# A nanobody against an archaeal protein adenylyltransferase

The surface covered by this nanobody lay on an archaeal protein adenylyltransferase, across the largely helical N-terminal region and a neighbouring stretch near the C-terminus. All structures and outcomes here were computed rather than measured, so experiments might tell a different story.

Target sequence: MIAAKIILLYEIPWWGAVLKAIEILRDHEQEIKRRFAVRRIGLFGSFVRGEETKESDIDILVEFEDPTFRNFMNLAFYLEDIFSRRVDLLTPEGISHRIRPYVEKEVVWAD

Starting nanobody: EVQLVESGGGLVQAGGSLRLSCVASGIDLSRSFIAWYRQPPGNERDWVATILQGVIRYADSVKGRFTVSRDNAKNTLYLQMNSLEPEDTATYYCWDYFNDIWGQGTLVTVSS

Predicted starting complex, target first:
């Protein structure tokens, strides 16, 4: 079954990157919530749509329990470390109202 | 214990429609990564569609003809199959990625 699971992911490679990213977020979720006062964290954007390139930033949406500049910046640095690539970190308030419905439809939450 | 049970298969003429169901117990489908796969007679399983929360993807061979939807109250995933072709004949399975659990499958036969 484990071998079959790996083979099936190769047949749908665009999901491989998303599933890896979600697993990383889930593995670190308790630390992220505790250290940065995060309520929810998820992926969106080209990564989720299967349009990412090697150069693409990972688009991450976060809802804070305690939204401070320090929590925002420290979370961004933490995420770039665990993903080993650039992260584009946004809050719901930071999304223009024009694109918000599209982001909300596509976000994949870690919890 | 996690279980997936497919149903809704049957015999249909080319051009027809069927709706398959995948009923889940022991997991929350709204947070699961679920895929529909199909296995034509004598062939390997082929990917049909995936759903992860609000994100749905389709194989090119079914895009525009098949639609995935989810009823969270019933913890049930649906595969609406329209404009069926004989090439769609297969046993259809739902698969839960995170638990690596398959349903038993439901047979769809499309006659010309």
């Amino acid at each position: 079954m484990i071998a079959a699971k790996i083979i099936l992911l190769y047949e749908i490679p665009w999901w491989g990157a998303v599933l890896k990213a979600i697993e990383i977020l889930r593995d670190h979720e308790q630390e992220i919530k505790r250290r940065f006062a995060v309520r929810r964290i998820g992926l969106f954007g080209s990564f989720v749509r299967g349009e990412e390139t090697k150069e693409s930033d990972i688009d991450i949406l976060v809802e804070f329990e305690d939204p401070t500049f320090r929590n925002f910046m420290n979370l961004a640095f933490y995420l770039e470390d665990i993903f080993s690539r650039r992260v584009d970190l946004l809050t719901p308030e930071g999304i223009s109202h024009r694109i918000r419905p599209y982001v909300e439809k596509e976000v994949v939450w870690a919890d | 214990e996690v279980q997936l049970v497919e149903s809704g298969g049957g015999l249909v003429q080319a051009g027809g429609s069927l709706r398959l169901s995948c009923v889940a117990s022991g997991i929350d489908l709204s947070r699961s990564f679920i895929a529909w796969y199909r296995q034509p007679p004598g062939n390997e399983r082929d990917w049909v569609a995936t759903i992860l929360q609000g994100v749905i993807r389709y194989a090119d061979s079914v895009k525009g003809r098949f639609t995935v939807s989810r009823d969270n109250a019933k913890n049930t995933l649906y595969l609406q199959m329209n404009s069926l072709e004989p090439e769609d004949t297969a046993t259809y399975y739902c698969w839960d990625y995170f638990n690596d659990i398959w349903g038993q499958g439901t047979l769809v036969t499309v006659s010309s």

Residues are numbered sequentially along each chain, without an antibody numbering scheme. All mutations were in the binder, and each mutant was compared with the parent sequence, meaning the best design up to that point.

## 1. F33M+V55S

Put simply, F33M+V55S was predicted to make the binder stick far less tightly. Binder Phe33 in CDR1 had rested against target Trp15 and Leu19, and Val55 in CDR2 against target Trp15, Val48 and Glu106. The mutant could not be placed reliably. Lost nonpolar packing was a plausible cause, but neither mutation was tested alone, and both were dropped.

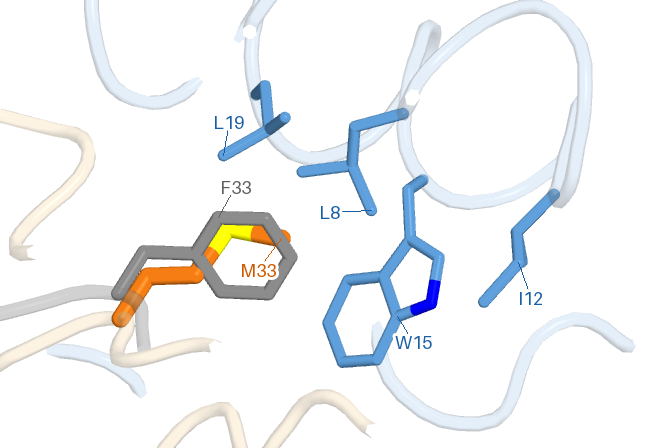
F33M near target Trp15 and Leu19, with the old side chain gray, the new one orange and target residues blue. Each close-up shows one of several predicted models, with close polar atoms joined by dashes; the description keeps to bonds found in a majority of the models.

## 2. F33E+R57L

Under F33E+R57L, predicted affinity went up. Binder Glu33 gave up contact with target Trp15, kept Leu19 and formed a salt bridge with Arg26. In CDR2, Leu57 stayed against target Trp14 and Trp15 but lacked the arginine's hydrogen bonds to the backbone of Val48 and Arg49.

The binder shifted, bringing its Ala35 onto target Trp15 and its Tyr37 into a hydrogen bond with the Glu11 backbone. The new charge pair, the nonpolar leucine or the shift could each have helped. Both mutations were carried forward.

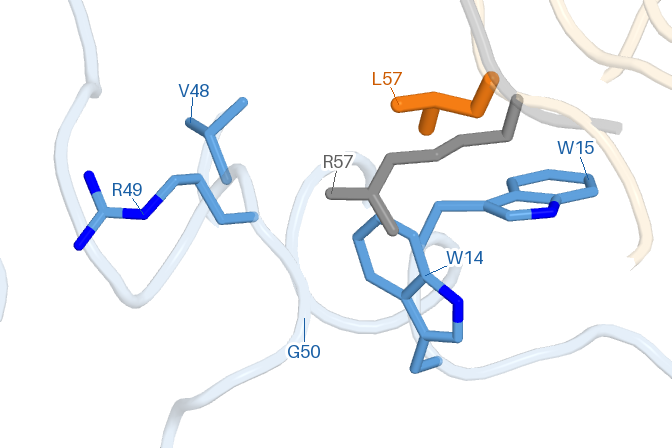
R57L beside target Trp14, Trp15, Val48 and Arg49.

## 3. F98W

Versus the parent sequence, the F98W mutant was predicted to be the stronger binder. In CDR3, Phe98 had touched target Leu19, Ile22, Glu23 and Arg26, whereas tryptophan kept only Leu19 and Glu23. Binder Trp47 gained contact with target Trp14, and the Glu33 salt bridge disappeared. These contacts did not readily explain the gain. Trp98 was retained.

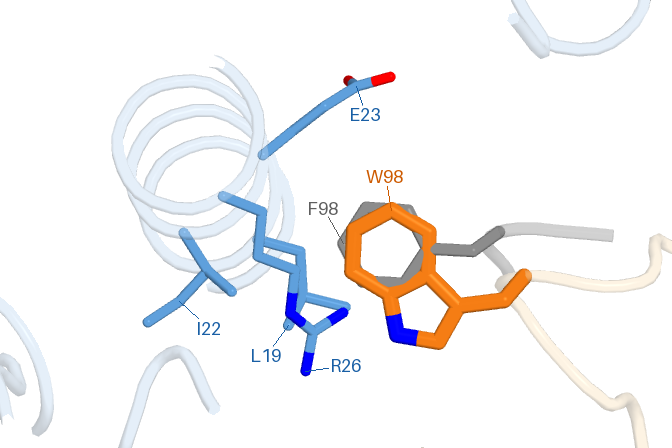
F98W with target Leu19, Ile22, Glu23 and Arg26.

## 4. L52I

Modelled affinity following L52I turned out lower. Both isomers at this CDR2 position touched target Trp15, Leu19 and Val108, while nearby binder Val55 traded target Val48 for Val108. Such similar contacts left the loss unexplained, and Leu52 stayed.

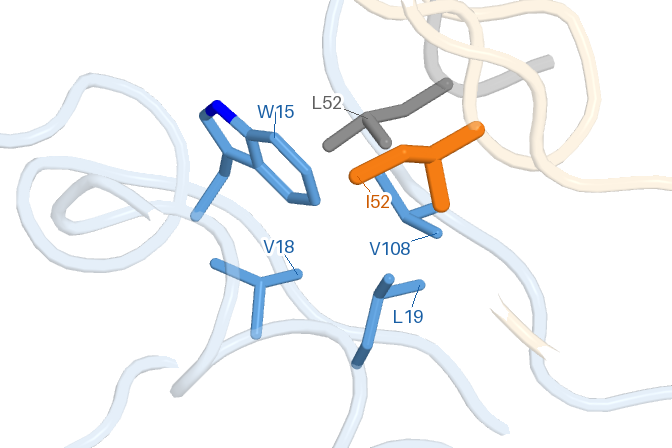
L52I among target Trp15, Val18, Leu19 and Val108.

## 5. G54S

G54S made the binder grip the target more tightly in the prediction. Gly54 in CDR2 had only grazed target Lys105, while serine formed a hydrogen bond to that residue's backbone. The gain may have come from this bond or simply from replacing a flexible glycine with a residue bearing a side chain. Ser54 joined the parent sequence.

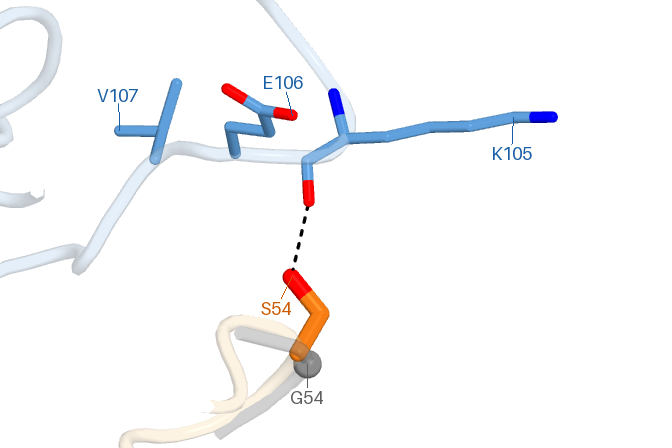
G54S next to target Lys105, Glu106 and Val107.

## 6. T50G

Under T50G, computed affinity fell sharply. Thr50 in CDR2 had both lain against target Trp15 and hydrogen-bonded to it. With glycine, no dependable binding arrangement emerged, suggesting that this small side chain helped seat the target's indole ring. Threonine was kept.

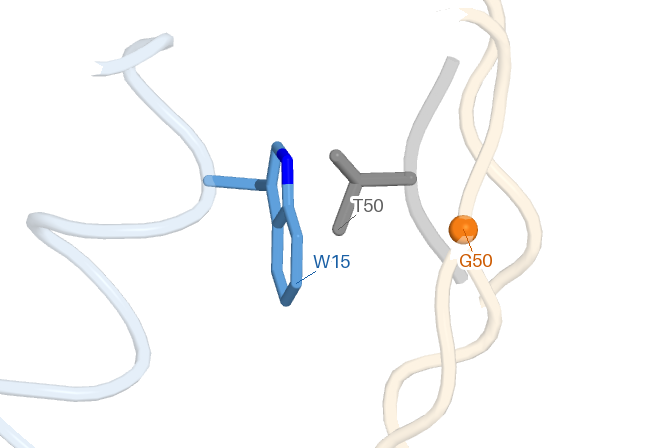
T50G beside target Trp15.

## 7. Y97F

Compared with the parent sequence, the Y97F mutant was expected to be the stronger binder. Tyr97 in CDR3 had contacted target Ile12 and Leu19. Without the hydroxyl, the ring nestled among target Ala3, Ile6, Ile7, Trp15 and Leu19. Binder Leu52, Trp95 and Trp98 also picked up target Val18, Ile6 and Ile2, respectively.

Burying a hydroxyl without a partner is costly, so phenylalanine probably suited this hydrophobic patch better. The mutation was carried forward.

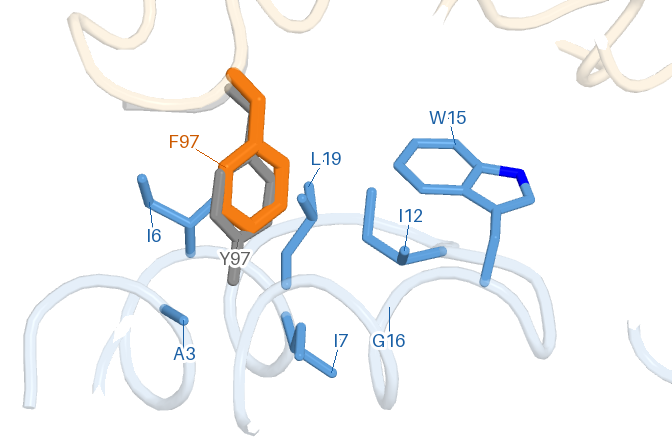
Y97F with target Ala3, Ile6, Ile7, Ile12, Trp15 and Leu19.

## 8. L52I+S54N

Predicted affinity following L52I+S54N was essentially unchanged. Binder Ile52 kept target Leu19 and Val108 but lost Val18, and Asn54 merely brushed target Lys105, without the backbone hydrogen bond. The earlier cost of L52I was not evident, perhaps because the interface had changed or because asparagine offset it. Neither mutation was adopted.

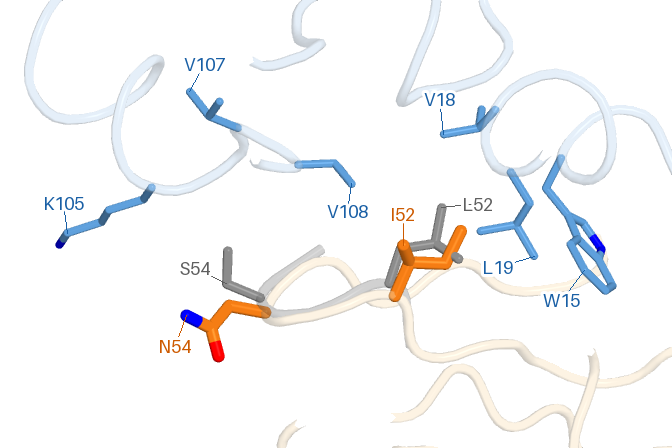
L52I+S54N near target Val18, Leu19, Lys105 and Val108.

## 9. L57R

In short, L57R was predicted to loosen binding greatly. Restoring the original arginine recovered a hydrogen bond to the backbone of target Arg49, and binder Glu33 again paired with target Arg26. However, binder residues 57 and 47 both lost target Trp15, and Leu52 lost target Leu19. The polar gains apparently could not repay the lost hydrophobic packing. Leu57 remained, now with evidence of its own value.

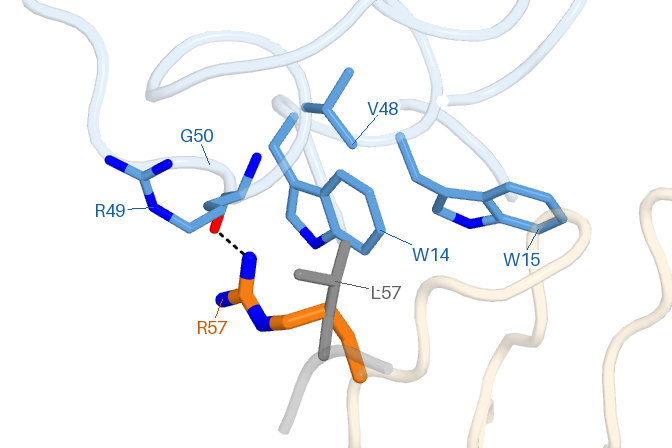
L57R with target Trp14, Trp15, Val48 and Arg49.

## 10. W98F

Under W98F, modelled affinity held about steady. Binder Phe98 kept target Leu19 and Glu23 and exchanged Ile2 and Ala3 for Ile22, while the Glu33 salt bridge returned. Tryptophan's earlier advantage thus seemed to depend on the surrounding sequence, and either ring served here. The parent sequence kept Trp98.

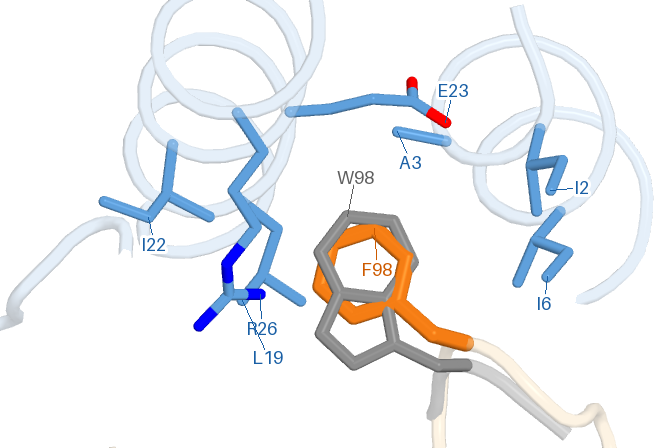
W98F amid target Ile2, Ala3, Leu19, Ile22 and Glu23.

## 11. L52Y+W98M

Against the parent sequence, the L52Y+W98M mutant was predicted to be a much weaker binder. It docked differently, with binder Tyr52 against target Phe44, Ile95, Ile99 and Val103, and Met98 against target Gly94. Both positions had left target Leu19. Crowding at 52 or loss of the ring at 98 may have been responsible, and the pair was discarded.

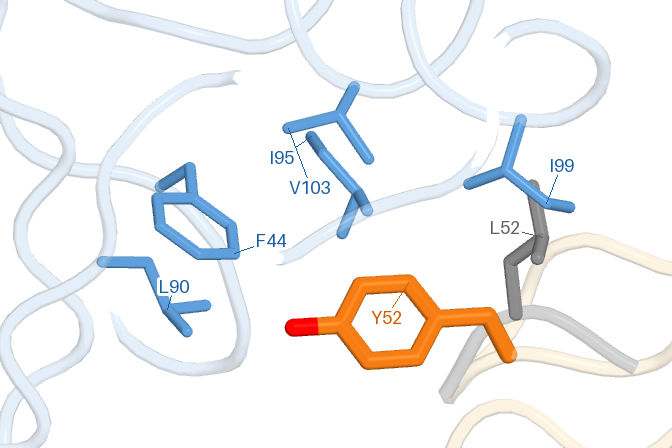
L52Y with target Phe44, Ile95, Ile99 and Val103, the parent binder being laid onto the mutant's pose.

## 12. S54L

Computed affinity following S54L came out about the same. Binder Leu54 leaned against target Lys105 in place of serine's hydrogen bond. That bond therefore looked dispensable, consistent with the neutral mutant containing Asn54. Serine stayed.

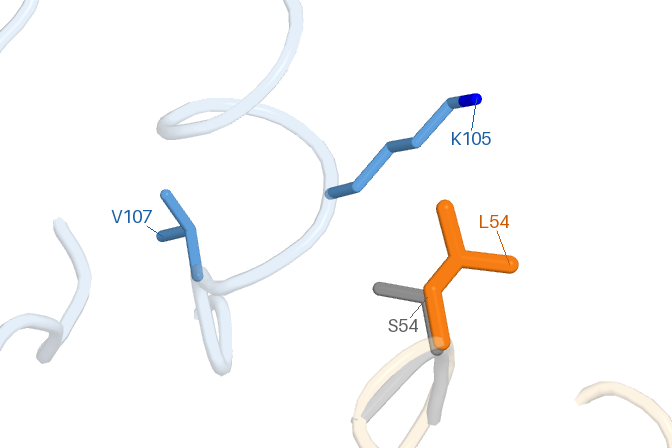
S54L beside target Lys105 and Val107.

## 13. T50F+W98Y

T50F+W98Y left the binder holding far less tightly, according to the prediction. Binder Thr50 had adjoined target Trp15, and Trp98 had touched target Ile2, Ala3, Leu19 and Glu23. No credible complex was found for the mutant. A phenyl ring may have been too large at 50, although Tyr98 could also have contributed. Neither was kept.

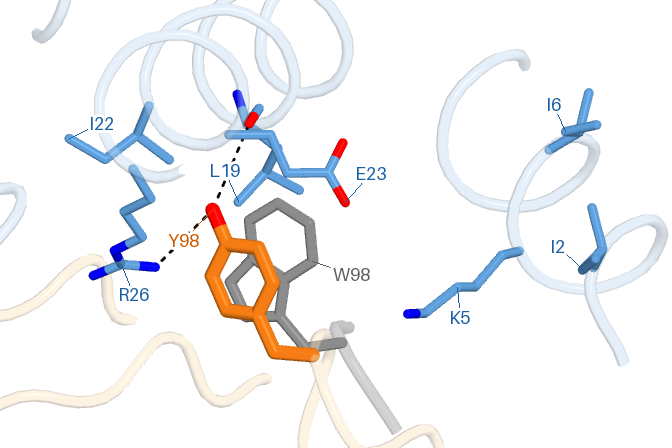
W98Y near target Ile2, Leu19, Ile22 and Glu23.

## 14. T50Y+L52W

Under T50Y+L52W, expected affinity dropped steeply. Two bulky aromatics replaced binder side chains that had fitted against target Trp15 and against Val18, Leu19 and Val108. The mutant's placement was too uncertain to interpret. Overfilling this part of the interface was a likely cause, though the two effects could not be separated. The parent sequence stood.

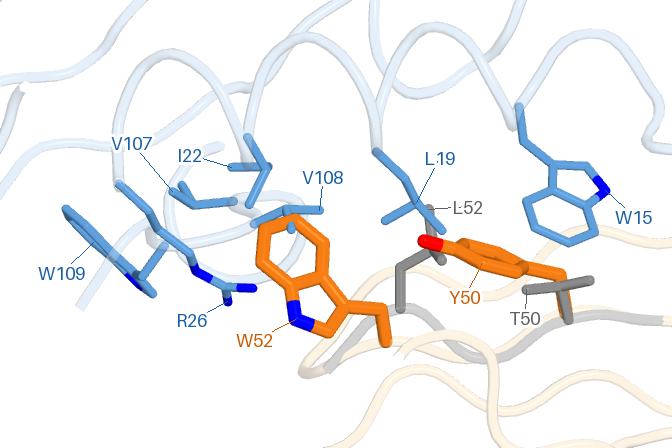
T50Y+L52W near target Trp15, Leu19 and Val108, with the mutant laid onto the parent's pose.

## 15. W95Y+F97Y

Relative to the parent sequence, the W95Y+F97Y mutant was a far weaker binder in the model. In CDR3, residue 95 exchanged target Ile6, Tyr10 and Ile12 for Leu8, and residue 97 fell back to target Ile12 and Leu19. The binder shifted, and its Ala35, Leu52 and Trp98 lost hydrophobic contacts. This agreed with the earlier preference for Phe97, but the share due to Tyr95 was unknown. Both mutations were dropped.

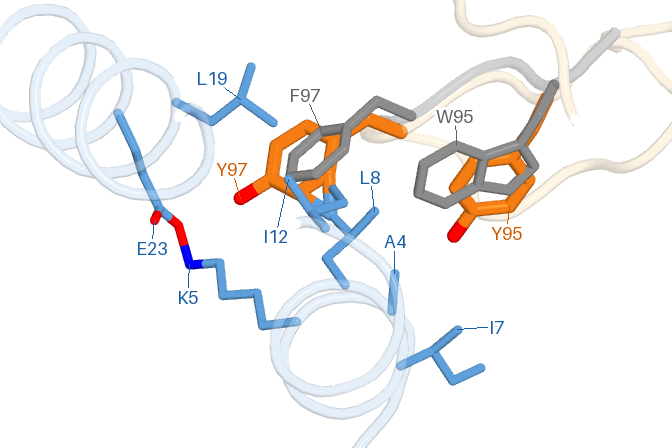
W95Y+F97Y with target Ile7, Leu8, Ile12 and Leu19.

## 16. T50L

Predicted affinity following T50L proved much lower. Leucine still touched target Trp15, but the binder moved, pulling its Leu52 off target Val18 and Leu19 and its Trp47 off Pro13. New polar contacts, including the Glu33 salt bridge, did not compensate. Together with T50G, this suggested a narrow size requirement at 50, and threonine was retained.

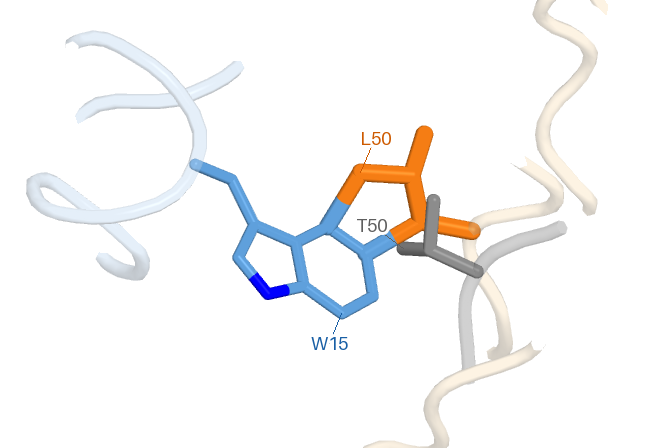
T50L next to target Trp15.

## 17. D100F

Put simply, D100F was predicted to weaken the binder's hold. Asp100 in CDR3 had lain against target Tyr10 and hydrogen-bonded to it. Phenylalanine touched target Ile6 instead, while binder Leu52 lost target Leu19 and Trp98 lost Ile2. The extra hydrophobic bulk apparently did not make up for these losses, and aspartate stayed.

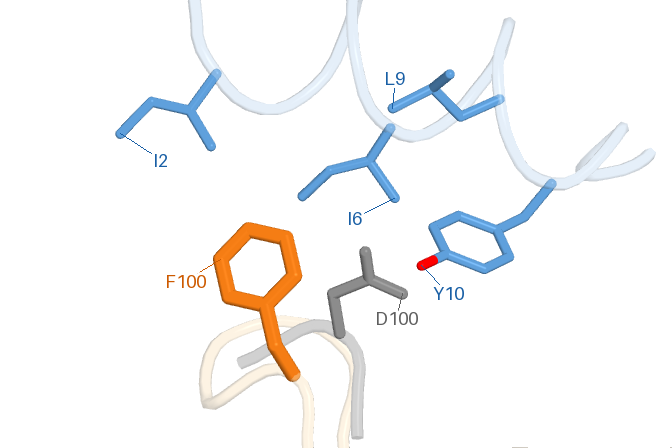
D100F near target Ile6 and Tyr10.

## What the target wanted from a binder

The best design was mutant 7, carrying F33E+G54S+R57L+Y97F+F98W. It was predicted to bind far better than the starting nanobody, with a confidently modelled interface.

Final sequence: EVQLVESGGGLVQAGGSLRLSCVASGIDLSRSEIAWYRQPPGNERDWVATILQSVILYADSVKGRFTVSRDNAKNTLYLQMNSLEPEDTATYYCWDFWNDIWGQGTLVTVSS

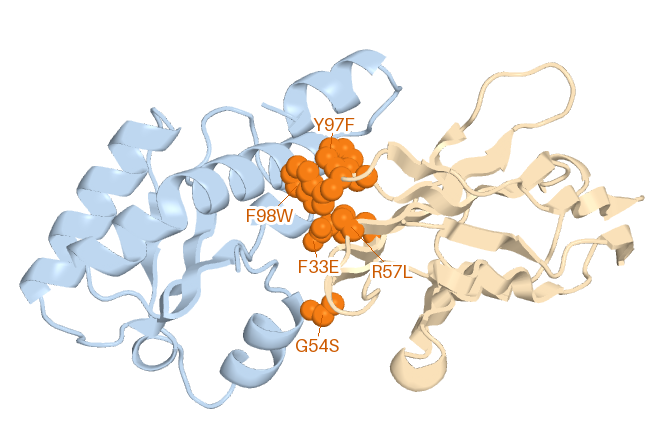
The final complex, with the target pale blue, the binder pale orange and side chains that differ from the start as orange spheres.

The predictions favored close nonpolar packing around target Trp15 and Leu19 and along the N-terminal helix. On the binder, this meant phenylalanine over tyrosine at 97, leucine over arginine at 57, the compact threonine at 50 and a medium aliphatic residue, preferably leucine, at 52. Trp95 and either tryptophan or phenylalanine at 98 completed the patch.

Among the polar positions, the predictions favored keeping binder Asp100 against target Tyr10. At 54, serine beat glycine and leucine did about as well. Glu33 was never tested alone, and its salt bridge with target Arg26 was absent from the final complex.

The changes to avoid were removing or enlarging the side chain at 50 and trading hydrophobic contact for polar bonds at 57. Large aromatics at 52 also looked unfavorable, although they were tried only alongside other mutations.